# An Antibody Fv Against an RCK N-Terminal Domain Protein, Mutation by Mutation

A proline near the end of a helix is the most distinctive feature of this site: a rigid, greasy knob with charged neighbours. It belongs to the target, an RCK N-terminal domain-containing protein from Dyadobacter. The binder is an antibody Fv with a heavy chain (HC) and a light chain (LC). Everything below, structures and binding outcomes alike, is computed, not measured, and whether any of these designs really binds is unknown.

Target: MALLIGTVLRMMVKDTTSPKIKRLIIVGQSEDSLTLASVYINTELNMMVHYNLDLQCQQVELAAHSRSYLDHASFVDCSKLKIIDRDELYAIIQNRPEVIIGRIDQQDFEIIKRQITCSPTIKGKIKKRYGFYD

Starting template, HC then LC: VH: EVQLVESGGGVVQPGRSLRLSCAASGFTFSDYGMHWVRQAPGRGLEWVAVINGYGDIIHYVDSVKGRFTISRDNSKNTLYLQMNSLRAEDTAVYFCASTKLTDDGLEQYWGQGTLVTVSS VL: DIQMTQSPSSLSASVGDRVTITCRASQSVSFFLNWYQQKPGKAPNLLIFAASSLYSGVPSRFSGSGSGTEFTLTISSLQPEDFAAYYCLQELSTPATFGQGTRLEIK

Backbone model:
């Protein structure tokens, strides 16, 4: 269970009308252990929010240098948690283990965890459910 | 050009062993998950086993667990299937397949298959 | 194991016809369903992955739809090269399982 936290995946997800390929990081587990929280990694930043509103809490820029799971500089979107069924993810990995593309290091995890914790767009109950405390 | 070429098939008696090989070229082998899929004559397809790029995540269909071993040698760009304690129901064409999901889509390649016949 | 049932088991059609093949799962497989074409003596060829995503190089006359337990492969206008066997594959539940296949024959 805890082995999945910090895992970087590239897999098909459904967050619009059709499935898309996304890179994502598993960042938390629910108290009942049935679901996992993840954040998407995007290669392009769409600035819908002015620079002074989002800089501290919502996006984490990662350079590709020393991060084997990235091809170029990317942005971790900490404004939303994407929930995944735990058993479903295990089965996806068992059927197609190449979906695992790396792991985040502890420094990156702590930065991402802090950004999620201070995000104004994630409800406090959801933060508590997946272990993001103030 | 991408190629996957299976070899090592043949006719064997029940209880005997065979080792299948799948030689890969035209792509970075260690980036791809590798699969064995089999097809009994006149029958449908059956997934058999999978191994990830590093070789540390492996899974089998229940009917072959304990008898078959999937492995890979990334220095030789070769996938293997060691088949022990062969049974008549293992008679099939065995295909290897490689799979990688990229940002632009799925990459999937198949070999042409090698026939294994298990008969007494 | 999740049982995948295809219908019809076989189908006769003419060039130019619209063909629909269905695949039903015994449990939900979400969108983790692939479609394959196989000609005699050849390896399967991937057509559709993730229920509806067209594989690179596959003609646009092929399309996939569905989610959960019911999925459809559609060929909008049959060509001579489309006469083959077709298989669905679920890859959500372990082990991954194929449908029994649909044989598409020239009428």
């Amino acid at each position: 269970m805890a082995l999945l936290i910090g895992t970087v995946l590239r897999m098909m997800v459904k967050d619009t009308t059709s499935p898309k390929i996304k890179r994502l990081i598993i960042v938390g587990q629910s108290e009942d252990s049935l679901t996992l929280a993840s954040v998407y990694i995007n290669t392009e930043l769409n600035m819908m929010v002015h620079y002074n509103l989002d800089l501290q809490c919502q996006q984490v820029e990662l350079a590709a240098h020393s991060r084997s799971y990235l091809d170029h500089a990317s942005f971790v979107d900490c404004s939303k948690l994407k929930i995944i069924d735990r058993d479903e993810l295990y089965a996806i990995i068992q059927n197609r283990p190449e979906v695992i593309i790396g792991r985040i290091d502890q420094q990156d995890f702590e930065i991402i965890k802090r950004q999620i914790t201070c995000s104004p767009t994630i409800k406090g109950k959801i933060k508590k459910r997946y272990g993001f405390y103030d | 050009e991408v190629q996957l070429v299976e070899s090592g098939g043949g006719v064997v008696q029940p209880g005997r062993s065979l080792r299948l090989s799948c030689a890969a070229s035209g792509f970075t082998f260690s980036d791809y998950g590798m699969h064995w899929v089999r097809q009994a004559p006149g029958r449908g397809l059956e997934w058999v086993a999978v191994i990830n790029g590093y070789g540390d995540i492996i899974h089998y269909v229940d009917s072959v667990k304990g008898r078959f071993t999937i492995s890979r040698d990334n220095s030789k760009n070769t996938l293997y299937l060691q088949m022990n304690s062969l049974r008549a129901e293992d008679t099939a064409v065995y295909f290897c397949a490689s799979t990688k999901l990229t940002d632009d889509g799925l990459e999937q390649y198949w070999g042409q298959g090698t026939l294994v016949t298990v008969s007494s | 194991d999740i049982q995948m049932t295809q219908s019809p088991s076989s189908l006769s059609a003419s060039v130019g016809d619209r063909v629909t093949i269905t695949c039903r799962a015994s449990q939900s497989v979400s969108f983790f369903l692939n479609w394959y074409q196989q000609k005699p003596g050849k390896a399967p060829n991937l057509l559709i992955f993730a229920a509806s995503s067209l594989y690179s190089g596959v003609p646009s006359r092929f399309s996939g739809s569905g989610s959960g337990t019911e999925f459809t492969l559609t060929i909008s206008s049959l060509q001579p090269e489309d006469f083959a066997a077709y298989y669905c594959l679920q890859e959500l539940s372990t082990p991954a399982t194929f449908g029994q296949g649909t044989r598409l024959e020239i009428k």

Numbering runs sequentially along each chain. The proline is target P97, and HC V50, N52 and I57 all pack on it. Nearby, HC D103 forms salt bridges with target R10 and R23, and LC E91 forms one with target R96. HC L101 sits among target M11, M12 and I21, while LC F31, F49 and A50 cover target M12, with F31 and A50 also reaching P19. LC F32 and L92 lie on target I92. Each mutant below is compared with the current template, the best design so far.

## 1. HC V50F

Q: Does HC V50F cost us anything in binding to the target?

A: Yes, a large loss of binding is predicted, and the template stays as it is. V50, in CDR-H2, packs on target P97. With F50, the model no longer settles on a reliable interface. One inference is size: the ring is much larger than valine and may not fit among the neighbours present in this template.

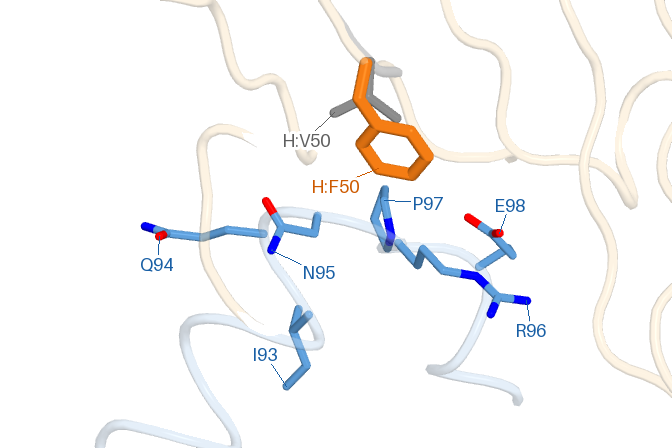
Close-up of HC V50F laid onto the earlier design's pose, with the old side chain gray, the new one orange and target residues, including P97 and E98, blue. Here and below, any dashes link polar atoms that lie close in one sampled model; the text goes by what most predictions agree on, which may be fewer bonds.

## 2. HC L106W + LC L92V + LC P95M

Q: Would you be able to tell me whether HC L106W + LC L92V + LC P95M damages the interface between this binder and the target?

A: Yes, binding is predicted to suffer badly, so the template is unchanged. LC L92 is the main contact here, packing on target E88 and I92. HC L106 only grazes target R96, and LC P95 only grazes N95. None of the three replacements has a dependable modelled contact. Valine is smaller than leucine and may cover I92 less well, but with three mutations together the blame cannot be assigned.

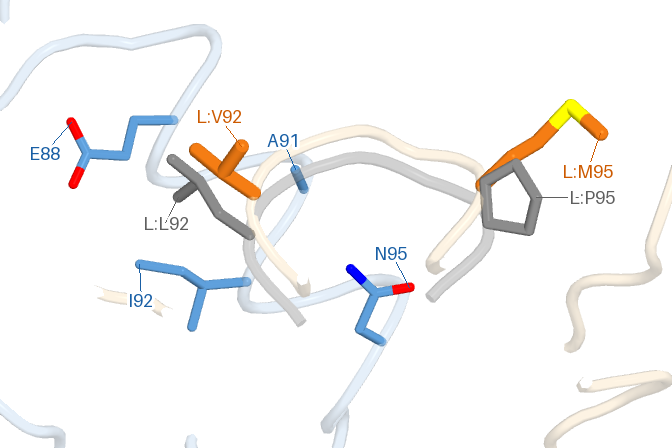
Close-up of LC L92V + LC P95M, with target E88, A91, I92 and N95.

## 3. LC S93L

Q: Is LC S93L an upgrade?

A: Yes, a plain upgrade by prediction, and L93 joins the template. S93, in CDR-L3, gives a backbone hydrogen bond to target N95. L93 gives the same bond, as the backbone can do whatever the side chain. The listed contacts therefore don't explain the gain; leucine's greasier side chain may help, but that is a guess.

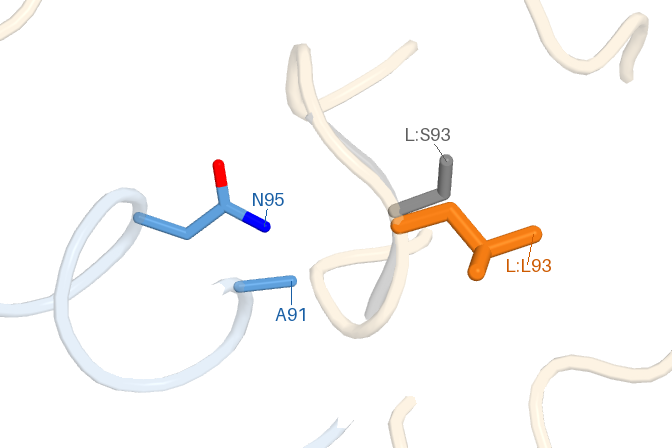
Close-up of LC S93L, with target A91 and N95.

## 4. LC E91W + LC L93I

Q: Characterise the binding outcome of LC E91W + LC L93I.

A: Impaired binding, by a plain margin, is the prediction; the template keeps E91 and L93. E91 packs on target R96 and forms a salt bridge with it. W91 still packs on R96 and adds M12, but it has no charge to offer the arginine, which is a likely reason for the loss. Both positions keep their backbone hydrogen bonds to N95. Further off, HC L101 gives up its packing on M11, M12 and I21. The part played by L93I can't be separated out.

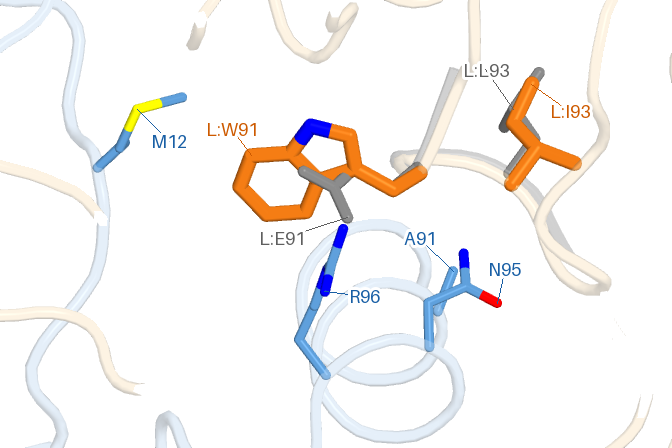
Close-up of LC E91W + LC L93I, with target M12, A91, N95 and R96.

## 5. HC G33R + HC K100G + LC F32L

Q: Could I trouble you to assess whether HC G33R + HC K100G + LC F32L turns this binder into a better or a worse binder?

A: A much worse binder, according to the prediction, and none of the three is kept. G33 lies just within reach of target E98, K100 places its positive charge near R10, and LC F32 packs on I92. On charge alone, an arginine near E98 and one less lysine near R10 might look attractive. The model nevertheless finds no reliable interface, and the contacts don't show which mutation is responsible.

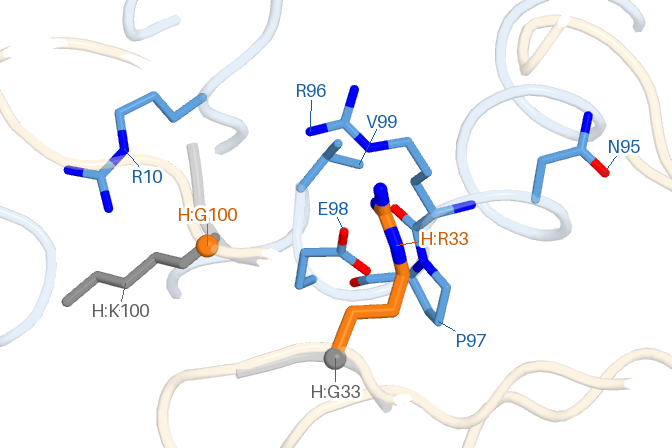
Close-up of HC G33R + HC K100G laid onto the earlier design's pose, with target R10, R96, P97 and E98 among the residues drawn.

## 6. HC T99Q

Q: I would appreciate it if you could let me know whether the HC T99Q substitution tends to improve or spoil binding to the target.

A: It seems to do neither: predicted binding is about the same, and the template retains T99. T99, in CDR-H3, packs on target E98. Q99 does too, and adds a hydrogen bond to it. Presumably one more polar contact adds little here.

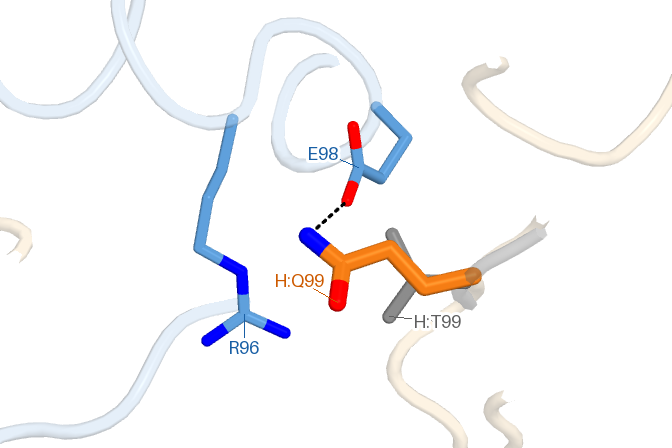
Close-up of HC T99Q, with target R96 and E98.

## 7. HC Y32R + HC N52F

Q: Does HC Y32R + HC N52F cost us anything in binding to the target?

A: Yes, the predicted loss is large, and the template stands. Y32 has no steady contact with the target, whereas N52 packs on P97. In the mutant neither position has a trustworthy contact. Phenylalanine is far bulkier than asparagine and may crowd the proline, but Y32R could equally be at fault.

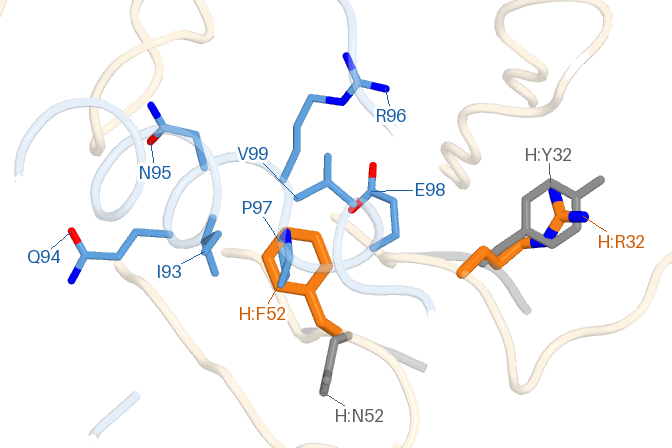
Close-up of HC Y32R + HC N52F laid onto the earlier design's pose, with target Q94, R96, P97 and E98 among the residues drawn.

## 8. HC V50F + HC N52D + LC F32H

Q: Would you be able to tell me whether HC V50F + HC N52D + LC F32H damages the interface between this binder and the target?

A: No, it is predicted to benefit binding plainly, and all three mutations enter the template. F50 and D52 both pack on P97, as V50 and N52 do. LC H32 keeps the packing of F32 on I92 and adds a hydrogen bond to target E88, a polar partner that phenylalanine cannot use. HC H59 also gains a hydrogen bond to the backbone of Q94, and LC S30 gains one to E88. V50F alone fares badly in mutant 1, so its effect appears to depend on context; the gain belongs to the set.

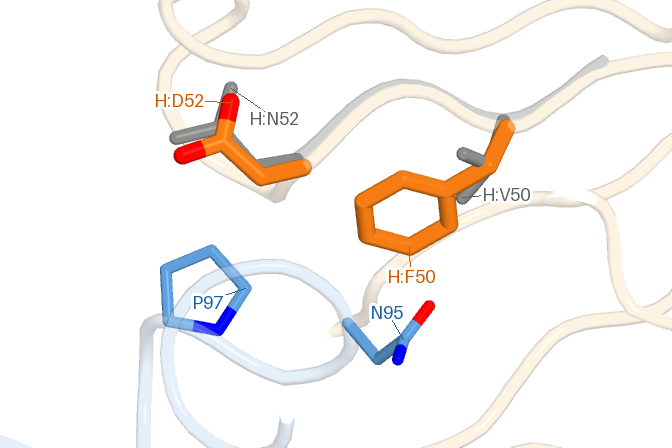
Close-up of HC V50F + HC N52D, with the old binder laid onto the new pose and target N95 and P97 drawn.

## 9. HC G105Y + LC A50S

Q: Is HC G105Y + LC A50S an upgrade?

A: No, a steep downgrade is predicted, and the template keeps G105 and A50. G105 only brushes target I21, while A50 packs on P19. Neither replacement has a reliable contact in the model. Tyrosine brings much more bulk than glycine, and serine is more polar than alanine beside a greasy proline; either could hurt, and the pair doesn't say which does.

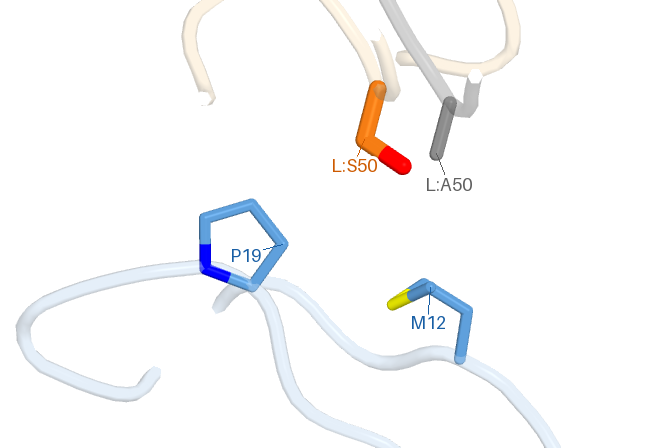
Close-up of LC A50S, with target M12 and P19.

## 10. HC I57L + HC L101K + HC L106G

Q: Characterise the binding outcome of HC I57L + HC L101K + HC L106G.

A: Badly impaired binding is expected, and the template is unchanged. L101 has the most to lose: it packs on target M11, M12, I21 and R96, and its backbone hydrogen-bonds to R10. Lysine would bring a positive charge to a greasy patch flanked by arginines, a plausible cause of trouble. I57 packs on P97 and L106 barely meets R96, so their shares stay open.

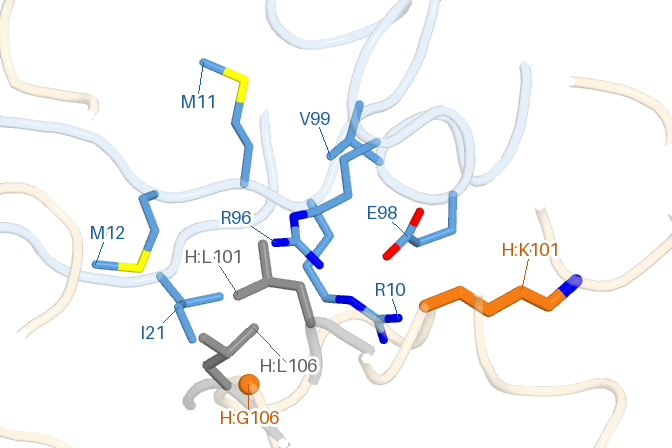
Close-up of HC L101K + HC L106G laid onto the earlier design's pose, with target R10, M11, M12, I21 and R96 among the residues drawn.

## 11. LC S53L + LC A96P

Q: Could I trouble you to assess whether LC S53L + LC A96P turns this binder into a better or a worse binder?

A: A plainly better binder, as predicted, and both mutations are carried forward. S53, in CDR-L2, hardly meets target M12 and P19; L53 packs on both, a natural match of greasy side chains. LC A50 also packs on M12 again, though HC L101 gives that residue up. P96 comes only marginally near N95, so L53 has the clearer contact gain, but the two are not tested apart.

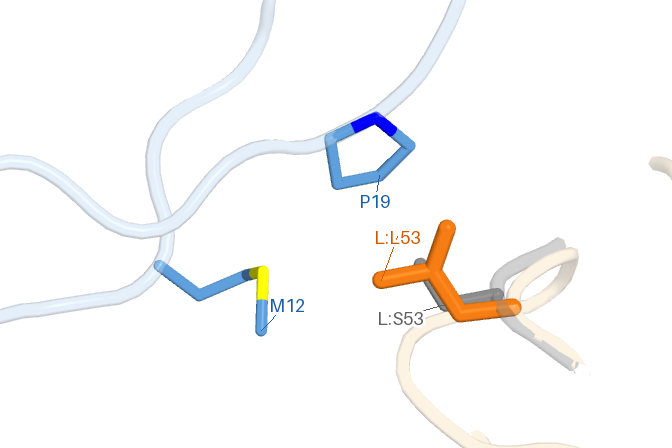
Close-up of LC S53L, with target M12 and P19.

## 12. LC H32F + LC L53S

Q: I would appreciate it if you could let me know whether the LC H32F + LC L53S substitution tends to improve or spoil binding to the target.

A: It tends to spoil it, and severely, in the prediction; H32 and L53 stay in the template. H32 hydrogen-bonds to target E88 and packs on I92, while L53 packs on M12 and P19. Phenylalanine cannot make that hydrogen bond, and serine offers little grease, so both changes plausibly weaken the interface. Their separate costs are unknown.

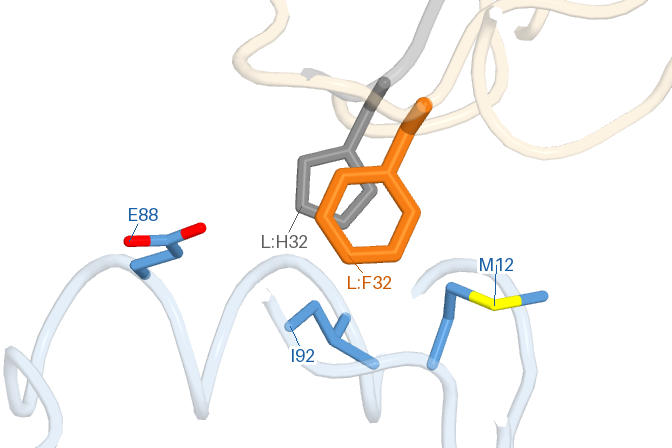
Close-up of LC H32F, with target M12, E88 and I92.

## 13. HC F50V + HC T102G

Q: Does HC F50V + HC T102G cost us anything in binding to the target?

A: Yes, some binding is predicted to be lost, a plain step down, and the template keeps F50 and T102. V50 still packs on P97, but with a smaller side chain, which may be part of the cost. Position 102 skims R10 and I21 either way. Elsewhere, H59 loses its bond to the backbone of Q94, T99 loses its hydrogen bond to R96, and K100 again sits near R10, like charge to like.

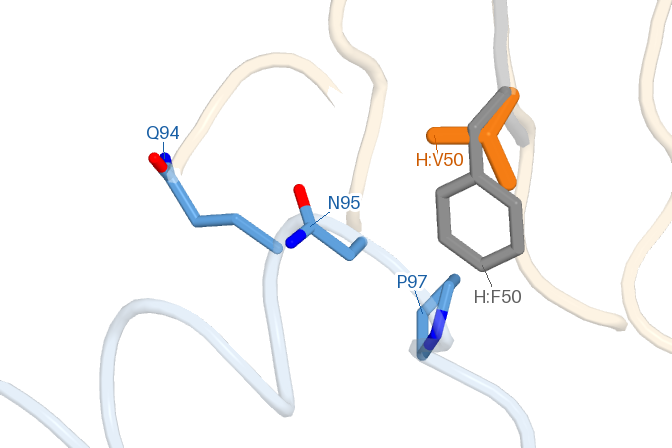
Close-up of HC F50V, with the old binder laid onto the new pose and target Q94, N95 and P97 drawn.

## 14. HC F50V + LC H32F + LC L93S

Q: Would you be able to tell me whether HC F50V + LC H32F + LC L93S damages the interface between this binder and the target?

A: Yes, binding is predicted to suffer heavily, so the template holds. V50 still reaches P97, and F32 still packs on I92, but the hydrogen bond from position 32 to E88 is gone, as is the one from LC S30. S93 gains a backbone bond to N95, which evidently doesn't compensate. Losing polar partners for E88 is a likely contributor, though three mutations share the result.

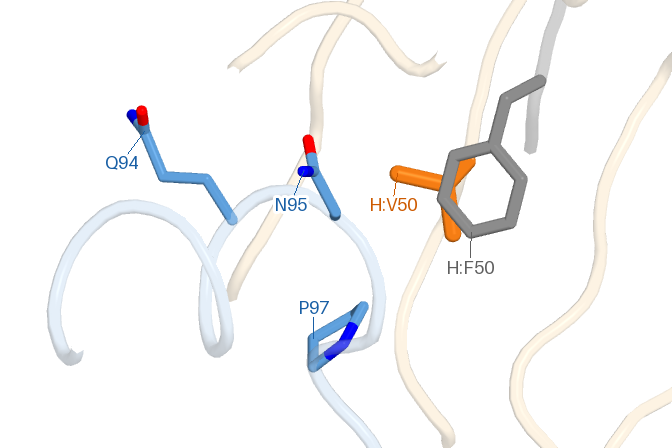
Close-up of HC F50V, with target Q94, N95 and P97.

## 15. HC H59S + HC L101M + HC D103S

Q: Is HC H59S + HC L101M + HC D103S an upgrade?

A: No, a severe downgrade is predicted, and nothing changes in the template. D103 forms salt bridges with target R10 and R23, H59 hydrogen-bonds to the backbone of Q94, and L101 packs on M11, I21 and R96. Serine has no negative charge to offer the two arginines, probably a serious loss, but the other two mutations may add to it.

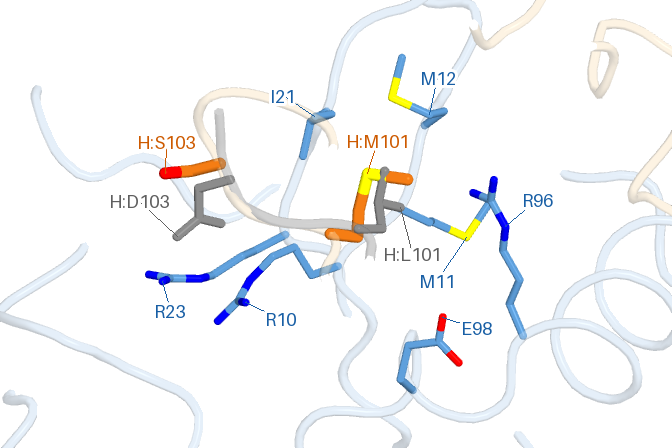
Close-up of HC L101M + HC D103S, with target R10, M11, I21, R23 and R96 among the residues drawn.

## 16. HC Q108E

Q: Characterise the binding outcome of HC Q108E.

A: Essentially unchanged binding is predicted, and the template keeps Q108. Neither Q108 nor E108 has a steady contact with the target, so the added negative charge probably has little to act on.

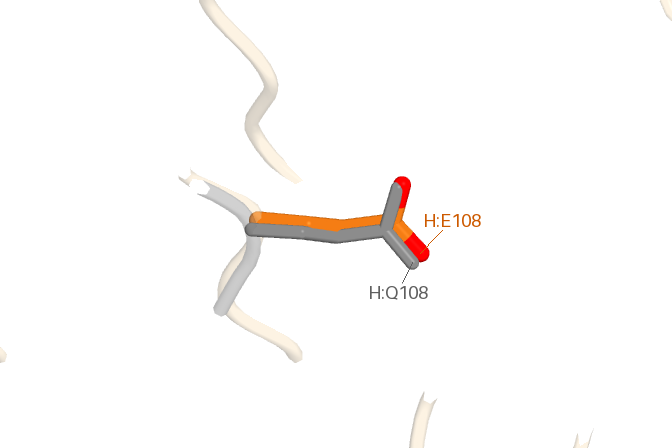
Close-up of HC Q108E, with no target residue close enough to be drawn.

## The final design

The best design overall is the template from mutant 11. It carries HC V50F and N52D with LC F32H, S53L, S93L and A96P, and its predicted binding is far better than the start's.

Final sequence, HC then LC: VH: EVQLVESGGGVVQPGRSLRLSCAASGFTFSDYGMHWVRQAPGRGLEWVAFIDGYGDIIHYVDSVKGRFTISRDNSKNTLYLQMNSLRAEDTAVYFCASTKLTDDGLEQYWGQGTLVTVSS VL: DIQMTQSPSSLSASVGDRVTITCRASQSVSFHLNWYQQKPGKAPNLLIFAASLLYSGVPSRFSGSGSGTEFTLTISSLQPEDFAAYYCLQELLTPPTFGQGTRLEIK

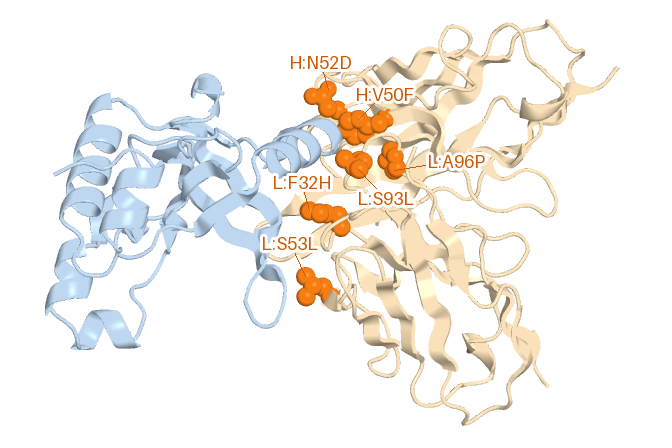
The whole final complex, target pale blue and binder pale orange, with the side chains that differ from the start as orange spheres.

## What this target wants from a binder

The predictions favor matching each patch in kind. Around target P97, HC 50, 52 and 57 supply the packing. F50 does well alongside D52 and H32, but not alone in the starting template, so bulk here needs the right neighbours.

The arginines call for acids: HC D103 for R10 and R23, LC E91 for R96. Mutants lacking either acid fare worse, though always with other mutations present. Greasy M11, M12, P19 and I21 suit nonpolar side chains, with HC L101 on one side and LC F31, A50 and L53 on the other. Polar or charged replacements there are best avoided, with the caution that none is tested alone.

At LC 32, a side chain that both packs on I92 and hydrogen-bonds to E88 looks best, and histidine does both. LC L93 is the one gain seen in isolation, even if its contacts don't explain it. HC 99 and 108 tolerate the single changes tried, so they promise little. Finally, a change that fails in one template may deserve another look once its neighbours change.